# An antibody against the fission yeast protein C1783.01

A lysine on a loop marks this site, offering an antibody both a positive charge to pair with and a long side chain to lean against. It belongs to the uncharacterized FAD-binding protein C1783.01 of Schizosaccharomyces pombe.

Target sequence, possibly a single domain: YGIFAAPILDVRVLTNPGAVKRTYNLCLDISKYPLLEGKDWKIGGSFGIMPPNSDAEVLHLAHLLKIPQHELYVTKVLRTNGGRWPTIWGEDKPRCLYTSLYHIFKWCSDFISKPPTKSLIRLLAEHTLNPVEKSVLLALSDFRQDESYCRICTQSCVTLPDILEAFPSCHPPVDHLISALPQLMPRWYSISNDPSLANKRLEMAFTVQEYHSPNGQSRTGICTGFLEDLALAFLKARHDGSLANKKFTVPMFRGVQQNPFAK

Starting antibody Fv: VH: EVQLVQSGAEVKKPGESLRISCKGSGYSFTDYWMHWVRQAPGQGLEWMGGIYPGDSDTGYNQKFKGRVTISADKSISTAYLQWSSLKASDTAMYYCARGGYDFWKGSYPFDYWGQGTLVTVSS VL: AIQLTQSPSSLSASVGDRVTITCSATSSVRYMHWYLQKPGQSPQLLIYDASNRATGVPDRFSGSGSGTDFTLKISRVEAEDVGVYYCQQYRSYPLTFGQGTKVEIK

Folding the sequences together gives this model.
């Protein structure tokens, strides 16, 4: 179940300029994907992509948390309980993870695609210095009622950065924060060709998912935004004639053949 | 070595304006909170407010809100405490103190203090 | 505002005595810090996060406590320990100090 860095061979824009939605076709080179005997690719099958958070979002979060930029890249030793830290599948045994806050926020923590949990909001409230701000966060995290949480957090597509901006006296300890954040999960896509019959390439299509922040700013979904950035960079490199000097890869893995949690 | 050097003693009359300063050296000025603490004659310590110079985030003790302005000039690593109109009750020693920021654990003791600026306001 | 009440307000000790100072908060406090202001000097950090000694602080100083009740102890007081001791909370604005405990050495 290793993550494979699949090179992009080609990009086609499937929607006309000025269309409401943006849809792309990617052609990926899977010739070097390690397959087990008897397991092969199927048309209409699925595969997973592990999307990272953008560098802009990681740096923005670090700024909101008041993490000095050089500290973001310092290697730390973190102990896992298995199954949580940067794996698709659960692990049976605890291990030490040698990593940086940058890597954790880039590849491991989902602070964008899901609203903060009530448990996370309670942690934020406990570390909020302004009593008025704290009382609002406590109300949002109240387990006895969901009205405020649903209206503000889920229906308005609120993210952790949005809360940190709205509550400037909130200074949560980073070690507790990374323990409370959900793990980035893969996004699943359908295979639109039969790679076993063709030159060991995989074709897929995706439509950019757009959302609006509470202040009305347009946002893209983590995975489709990541894929669009790669697609546009590939197209620019092809137009500029620099494609041979650059490598564009999608971190992907084949769809699961059996229950991934059966341990 | 970390040092906080404050401006000199001030003698003022009620109604005058004043700005006192605290220059931080020996550390990354923009990465740490800077706080102002008041000590009236013969009295204890009283937190007035603080600033994070990296983004100008500020927190005030409500008692002093509207009475003072806390600011910083990160180009010269200097924090300021300013009154637009002094009162006799503003007679006190004023300290700046660095908030020892540990973002990992969320701990912020006042680990380094300036020498103090005595402000005397009398008619 | 979280009020911090120190006990005693003042004390007189002989060199070698054990000194105990308490700080009680009106609400639970995560991080309690302790400072010493020697005569004519700026305050200096002694203990942070209830129990950790600041750099250069002798091991005769110790702190303990959690929740609303915190304690600073000097195991064998020395003449240089004279001054006013303050506890301080960093839980909510306004940040507050205790009223102080004056320690005199005979």
């Amino acid at each position: 179940y290793g993550i494979f860095a699949a090179p992009i061979l080609d990009v086609r824009v499937l929607t006309n300029p000025g269309a409401v939605k943006r849809t792309y076709n990617l052609c990926l080179d899977i010739s070097k994907y390690p397959l087990l005997e008897g397991k092969d690719w199927k048309i209409g099958g699925s595969f997973g992509i592990m999307p990272p958070n953008s560098d802009a979002e990681v740096l923005h979060l670090a700024h909101l948390l008041k993490i000095p930029q050089h500290e973001l890249y310092v290697t730390k030793v973190l102990r896992t309980n298995g199954g949580r830290w940067p794996t698709i599948w659960g692990e049976d045994k605890p291990r030490c993870l040698y990593t940086s806050l940058y890597h954790i926020f880039k590849w491991c923590s989902d602070f964008i695609s899901k609203p903060p949990t009530k448990s996370l909001i309670r942690l934020l409230a406990e570390h909020t210095l302004n009593p008025v701000e704290k009382s609002v966060l406590l109300a949002l995290s109240d387990f006895r009622q969901d009205e405020s949480y649903c209206r503000i957090c889920t229906q308005s597509c609120v993210t952790l950065p949005d809360i940190l901006e709205a509550f400037p006296s909130c200074h949560p300890p980073v070690d507790h924060l990374i323990s409370a954040l959900p793990q980035l999960m893969p996004r699943w896509y359908s295979i639109s060709n039969d790679p076993s019959l063709a030159n060991k390439r995989l074709e897929m299509a995706f439509t950019v998912q757009e959302y609006h922040s509470p202040n009305g700013q347009s946002r893209t979904g983590i995975c489709t935004g990541f894929l669009e950035d790669l697609a546009l960079a590939f197209l620019k490199a092809r137009h500029d004639g620099s494609l041979a000097n650059k490598k564009f890869t999608v971190p992907m893995f084949r769809g699961v053949q059996q229950n991934p949690f059966a341990k | 070595e970390v040092q906080l050097v404050q401006s000199g003693a001030e003698v003022k009359k009620p109604g005058e304006s004043l700005r006192i300063s605290c220059k931080g050296s020996g550390y990354s000025f923009t990465d740490y909170w800077m706080h102002w603490v008041r000590q009236a004659p013969g009295q204890g310590l009283e937190w007035m407010g603080g600033i994070y110079p990296g983004d100008s985030d500020t927190g005030y003790n409500q008692k002093f809100k509207g009475r003072v302005t806390i600011s910083a000039d990160k180009s010269i690593s200097t924090a300021y405490l300013q009154w637009s109109s002094l009162k006799a009750s503003d007679t006190a020693m004023y300290y700046c103190a660095r908030g020892g920021y540990d973002f990992w654990k969320g701990s912020y003791p006042f680990d380094y203090w300036g020498q103090g600026t005595l402000v005397t306001v009398s008619s | 505002a979280i009020q911090l009440t120190q006990s005693p307000s003042s004390l007189s000790a002989s060199v070698g005595d054990r000194v105990t100072i308490t700080c009680s908060a009106t609400s639970s406090v995560r991080y309690m810090h302790w400072y010493l202001q020697k005569p004519g000097q700026s305050p200096q950090l002694l203990i942070y996060d209830a129990s950790n000694r600041a750099t250069g602080v002798p091991d005769r100083f110790s702190g303990s406590g959690s929740g609303t009740d915190f304690t600073l102890k000097i195991s064998r007081v020395e003449a240089e320990d004279v001054g006013v001791y303050y506890c301080q909370q960093y839980r909510s604005y306004p940040l507050t100090f205790g009223q102080g405990t004056k320690v005199e050495i005979k």

Every structure and effect described here is computed rather than measured. Binder residues carry H: or L: for the heavy or light chain, and target residues have no prefix. Numbering is sequential along each chain.

Initially, H:Asp55 and H:Asp57 form salt bridges with that lysine, Lys66. In CDR-H3, H:Phe103 and H:Trp104 cover the helical residues Leu101 and Val174, while the light chain meets His127 and Leu129.

## CDR-H3 and CDR-H2

Scoring H:F103Y + H:G106S + L:R91S suggests essentially unchanged predicted binding. H:Tyr103 keeps the phenylalanine's contacts and adds hydrogen bonds to Glu71 and Lys76. H:Ser106 bonds to the backbone of His171 and Pro172, and L:Ser91 removes a positive charge near Lys134. The loss of the H:Asp57 salt bridge may offset these gains. The starting design remains the reference, the best so far, on which each new design is built.

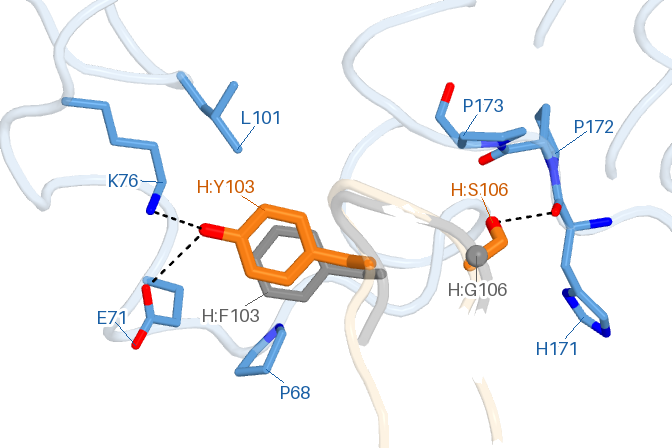
H:F103Y + H:G106S near Glu71, Lys76 and His171, with old side chains gray, new ones orange and target residues blue. Throughout, dashed lines are the polar contacts of just the one model drawn; a bond that most other predictions lack is treated as absent in the text.

For H:Y101F + H:Y108T, the prediction is that binding worsens. Without its hydroxyl, H:Phe101 loses the hydrogen bond to the Leu65 backbone and only grazes Lys66. H:Thr108 gives up a faint contact with His171, and the H:Asp57 salt bridge disappears. A looser hold around Lys66 is a plausible cause, and neither swap is kept.

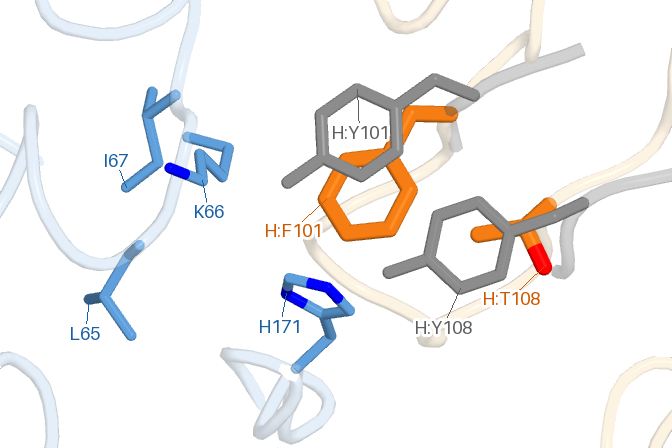
H:Y101F + H:Y108T beside Leu65, Lys66 and His171.

Expected effect on affinity, H:G50I + H:F103S: little or none. H:Ile50, like the glycine, finds no steady partner. H:Ser103 loses the ring's packing with Pro68, Glu71, Leu101 and Val174, but still touches Ile67 and keeps its backbone bond to Val174. New CDR-H1 contacts with Pro68 and Gln69 may compensate. The reference stands.

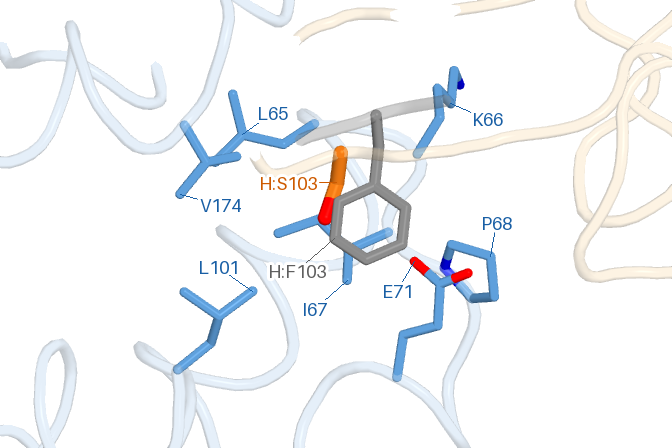
H:F103S among Ile67, Pro68, Leu101 and Val174.

Scoring H:S56Y suggests much the same modelled binding. Neither side chain engages the target, although both neighbors in CDR-H2 reach Lys66. The serine stays.

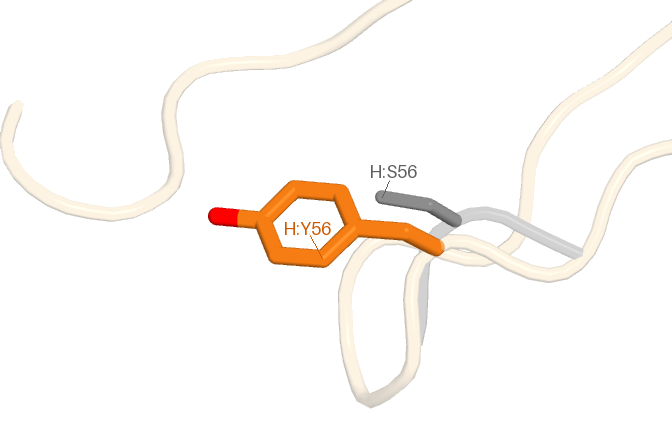
H:S56Y, with no target residue near enough to draw.

With H:Y101R + H:K105S + L:R91S, binding is predicted to improve. H:Arg101 gives up the Leu65 bond and merely brushes Lys66, while H:Ser105 grazes Pro173 but no longer Asp175. L:Ser91 may relieve repulsion from Lys134, though the first design shares this swap without a net gain, so no single change earns the credit. All three enter the reference.

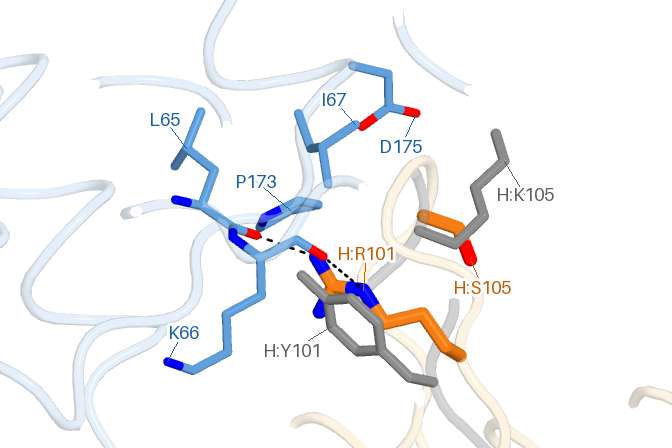
H:Y101R + H:K105S near Lys66, Pro173 and Asp175.

## The tip and base of CDR-H3

Computed effect on affinity, H:F103Y: strongly detrimental. The phenylalanine lies against Ile67, Pro68, Glu71, Leu101 and Val174, but with tyrosine the antibody cannot be placed reliably. Since the first design tolerates this hydroxyl, its cost probably depends on the surrounding sequence. The swap is dropped.

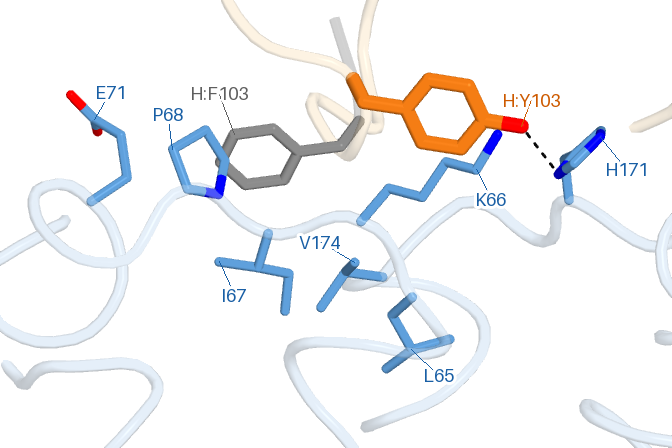
H:F103Y with Ile67, Pro68, Glu71 and Val174.

Scoring H:G99E + H:R101Y + H:S105K suggests much poorer predicted binding. The replaced residues touch the target lightly at most, and the new pose is too uncertain to read. Two swaps simply restore starting residues, so suspicion falls on the charge of H:Glu99 at the loop's base, although it is not tested alone. The reference is unchanged.

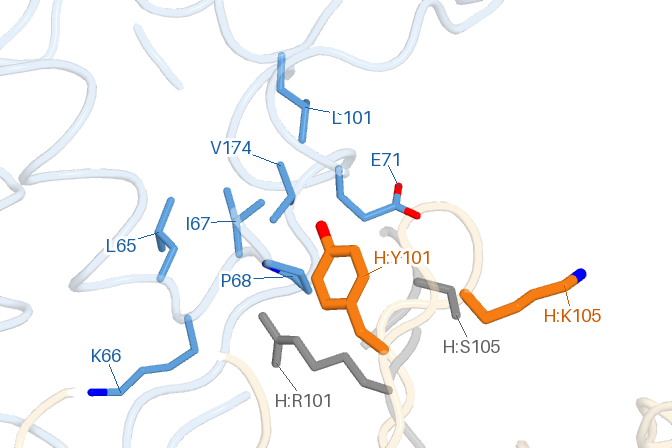
H:R101Y + H:S105K with Lys66, Glu71 and Val174.

For H:S105Y, computed binding worsens sharply. The serine only skims Pro173, and the tyrosine design has no dependable pose to explain the loss. Both serine and lysine are accommodated here, so a rigid ring may suit the loop poorly. H:Ser105 stays.

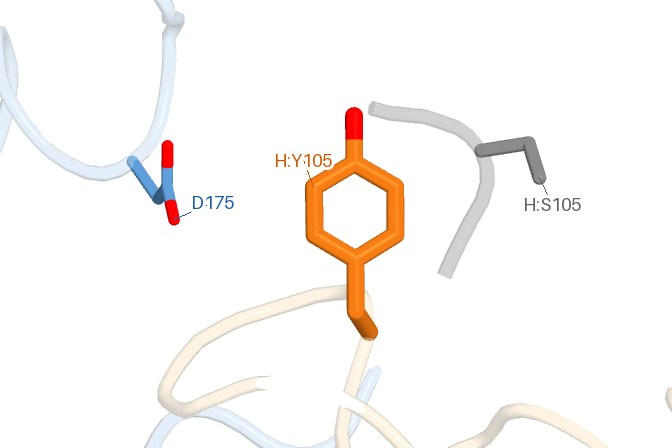
H:S105Y near Asp175, with the old binder overlaid on the new pose.

Predicted effect on affinity, H:F103Y + H:W104F: severely detrimental. H:Trp104 spans Lys76, Leu78, Leu101, Val174, Asp175 and Ile178, a surface that a smaller ring might cover less well. However, the new pose is unreliable, and H:F103Y alone is already very costly in this reference, so the effect of H:W104F is unknown. Both are discarded.

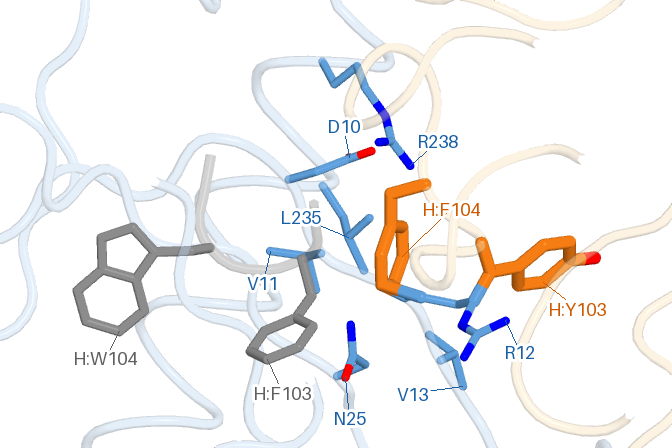
H:F103Y + H:W104F with Val11, Arg12 and Leu235, the old binder overlaid on the new pose.

Scoring H:G99L suggests slightly better modelled binding. Neither residue makes steady contact, but the antibody shifts. H:Trp47 reaches Leu129, H:Gln62 meets Pro131 and H:Asp57 bonds to His171, while H:Phe103 and H:Trp104 lose their backbone bonds to Val174. Leucine probably acts indirectly, through packing at the loop's base. This design becomes the reference.

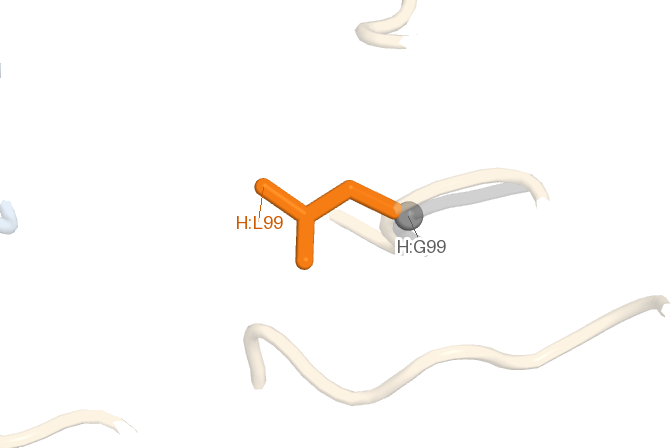
H:G99L, with the old binder overlaid on the new pose and no target residue near enough to draw.

## CDR-H2 between Lys66 and Leu129

With H:Y52Q, binding is expected to worsen greatly. The tyrosine rests against Lys66, whereas glutamine makes no lasting contact. The pose moves, and H:Trp33 parts from Lys66 and His171. The backbone bonds to Val174 return without rescuing the design, suggesting that aromatic packing around Lys66 matters more. H:Tyr52 stays.

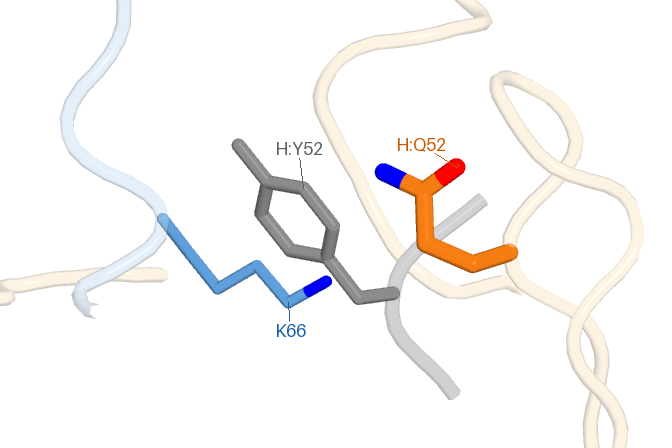
H:Y52Q beside Lys66.

Expected effect on affinity, H:G50I: beneficial. Isoleucine supplies a hydrophobic contact with Leu129 where glycine offers none. The same swap makes no steady contact when paired earlier with H:F103S, so the shift accompanying H:Leu99 may be what brings Leu129 within reach. H:Ile50 joins the reference.

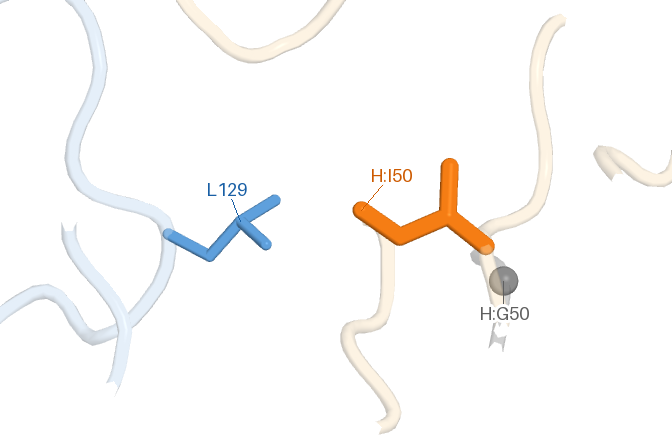
H:G50I beside Leu129.

## CDR-H3 and the light-chain flank

Scoring H:F103Y + H:W104L + H:S105K suggests little change in predicted binding. H:Leu104 keeps Lys76 and Leu101 but loses the tryptophan's reach to Thr99, Ser100 and Ile104, and H:Lys105 hardly engages. Possibly in compensation, H:Tyr103 bonds to the backbones of Lys66 and Asp175, and H:Asp102 gains a salt bridge with Lys76. The reference stands.

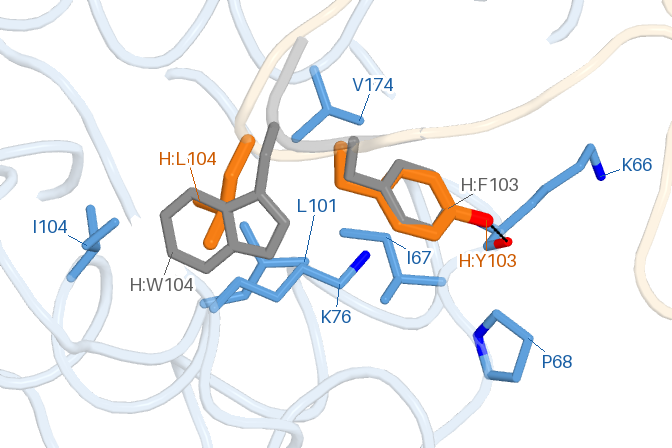
H:F103Y + H:W104L among Lys66, Lys76, Leu101 and Ile104.

For H:D57E + L:Y31T + L:S91K + L:Y93E, modelled binding falls steeply. H:Glu57 keeps the Lys66 salt bridge but loses the His171 bond, and L:Thr31 lets go of Pro173 and Asp175. L:Lys91 returns a positive charge near Lys134, while L:Glu93 loses contact with Glu126, His127 and Lys134. In the shifted pose, H:Trp47 and H:Ile50 also leave Leu129. Any of these losses could contribute, and no swap is kept.

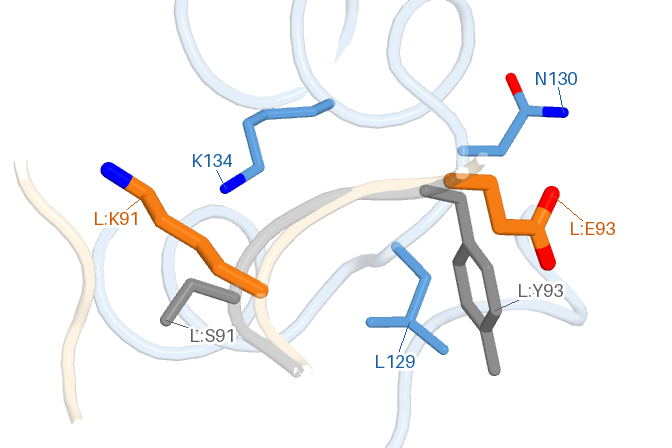
L:S91K + L:Y93E near Leu129, Asn130 and Lys134, with the old binder overlaid on the new pose.

Effect on affinity, H:D102E + H:F103Y + H:S105K: essentially none expected. Heavy-chain positions 102 and 105 lack steady contacts before and after. H:Tyr103 loses Ile67 but still covers Leu101 and Val174, which may suffice. The reference remains in place.

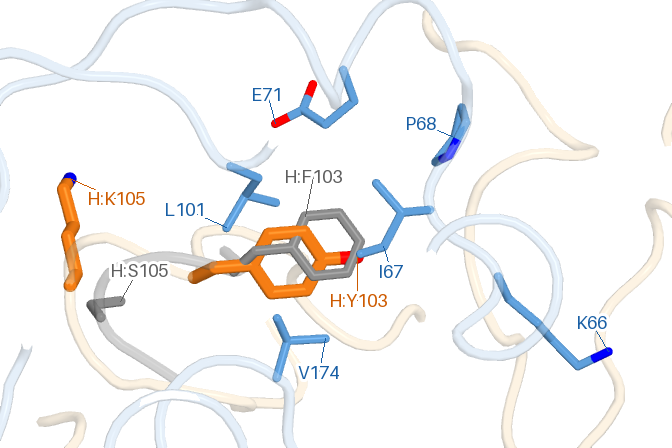
H:F103Y + H:S105K with Ile67, Leu101 and Val174.

Scoring H:F103Y + H:S105K + H:G106S + H:S107G suggests slightly better computed binding. H:Tyr103 again covers Leu101 and Val174, and H:Lys105 and H:Gly107 have no steady partners. H:Ser106 hydrogen-bonds to Asp175, which the glycine only brushes. That bond may explain the gain, but its effect cannot be separated from any flexibility added by H:Gly107. All four swaps are carried forward.

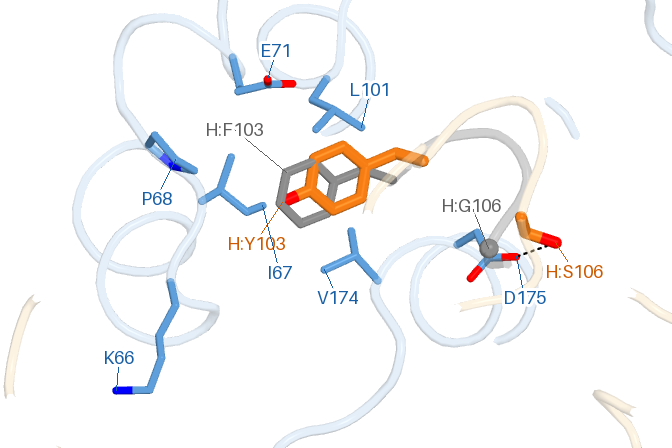
H:F103Y + H:G106S near Leu101, Val174 and Asp175.

## The whole interface

This last design is the best overall, with a confidently modelled interface and far better predicted binding than the start. It carries H:G50I + H:G99L + H:Y101R + H:F103Y + H:G106S + H:S107G + L:R91S.

Final sequence: VH: EVQLVQSGAEVKKPGESLRISCKGSGYSFTDYWMHWVRQAPGQGLEWMGIIYPGDSDTGYNQKFKGRVTISADKSISTAYLQWSSLKASDTAMYYCARLGRDYWKSGYPFDYWGQGTLVTVSS VL: AIQLTQSPSSLSASVGDRVTITCSATSSVRYMHWYLQKPGQSPQLLIYDASNRATGVPDRFSGSGSGTDFTLKISRVEAEDVGVYYCQQYSSYPLTFGQGTKVEIK

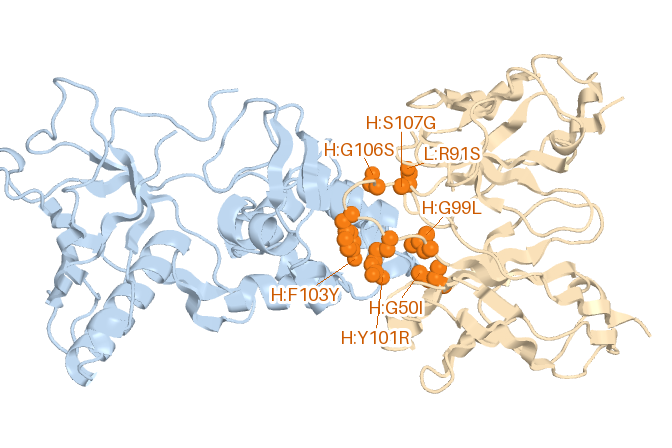
The final complex, with the target pale blue, the binder pale orange and side chains that differ from the start as orange spheres.

The predictions favor surrounding Lys66 with acids, H:Asp55 and H:Asp57, and aromatic rings, H:Trp33 and H:Tyr52. They favor hydrophobic cover for Leu129 from H:Trp47, H:Ile50 and L:Tyr93, apparently helped by leucine at H:99. H:Tyr103 and H:Trp104 cover the patch around Leu101, although smaller residues there are tolerated in some combinations. In the best model, H:Arg101 pairs with Glu71, and Asp175 takes hydrogen bonds from H:Ser106, H:Tyr108 and L:Tyr31.

The predictions argue against glutamine at H:52 and tyrosine at H:105 and, less certainly, against an acid at H:99, a positive charge at L:91 or losing L:Tyr31 and L:Tyr93. Tyrosine at H:103 ranges from tolerated to very costly, so it needs rechecking whenever the surrounding sequence changes.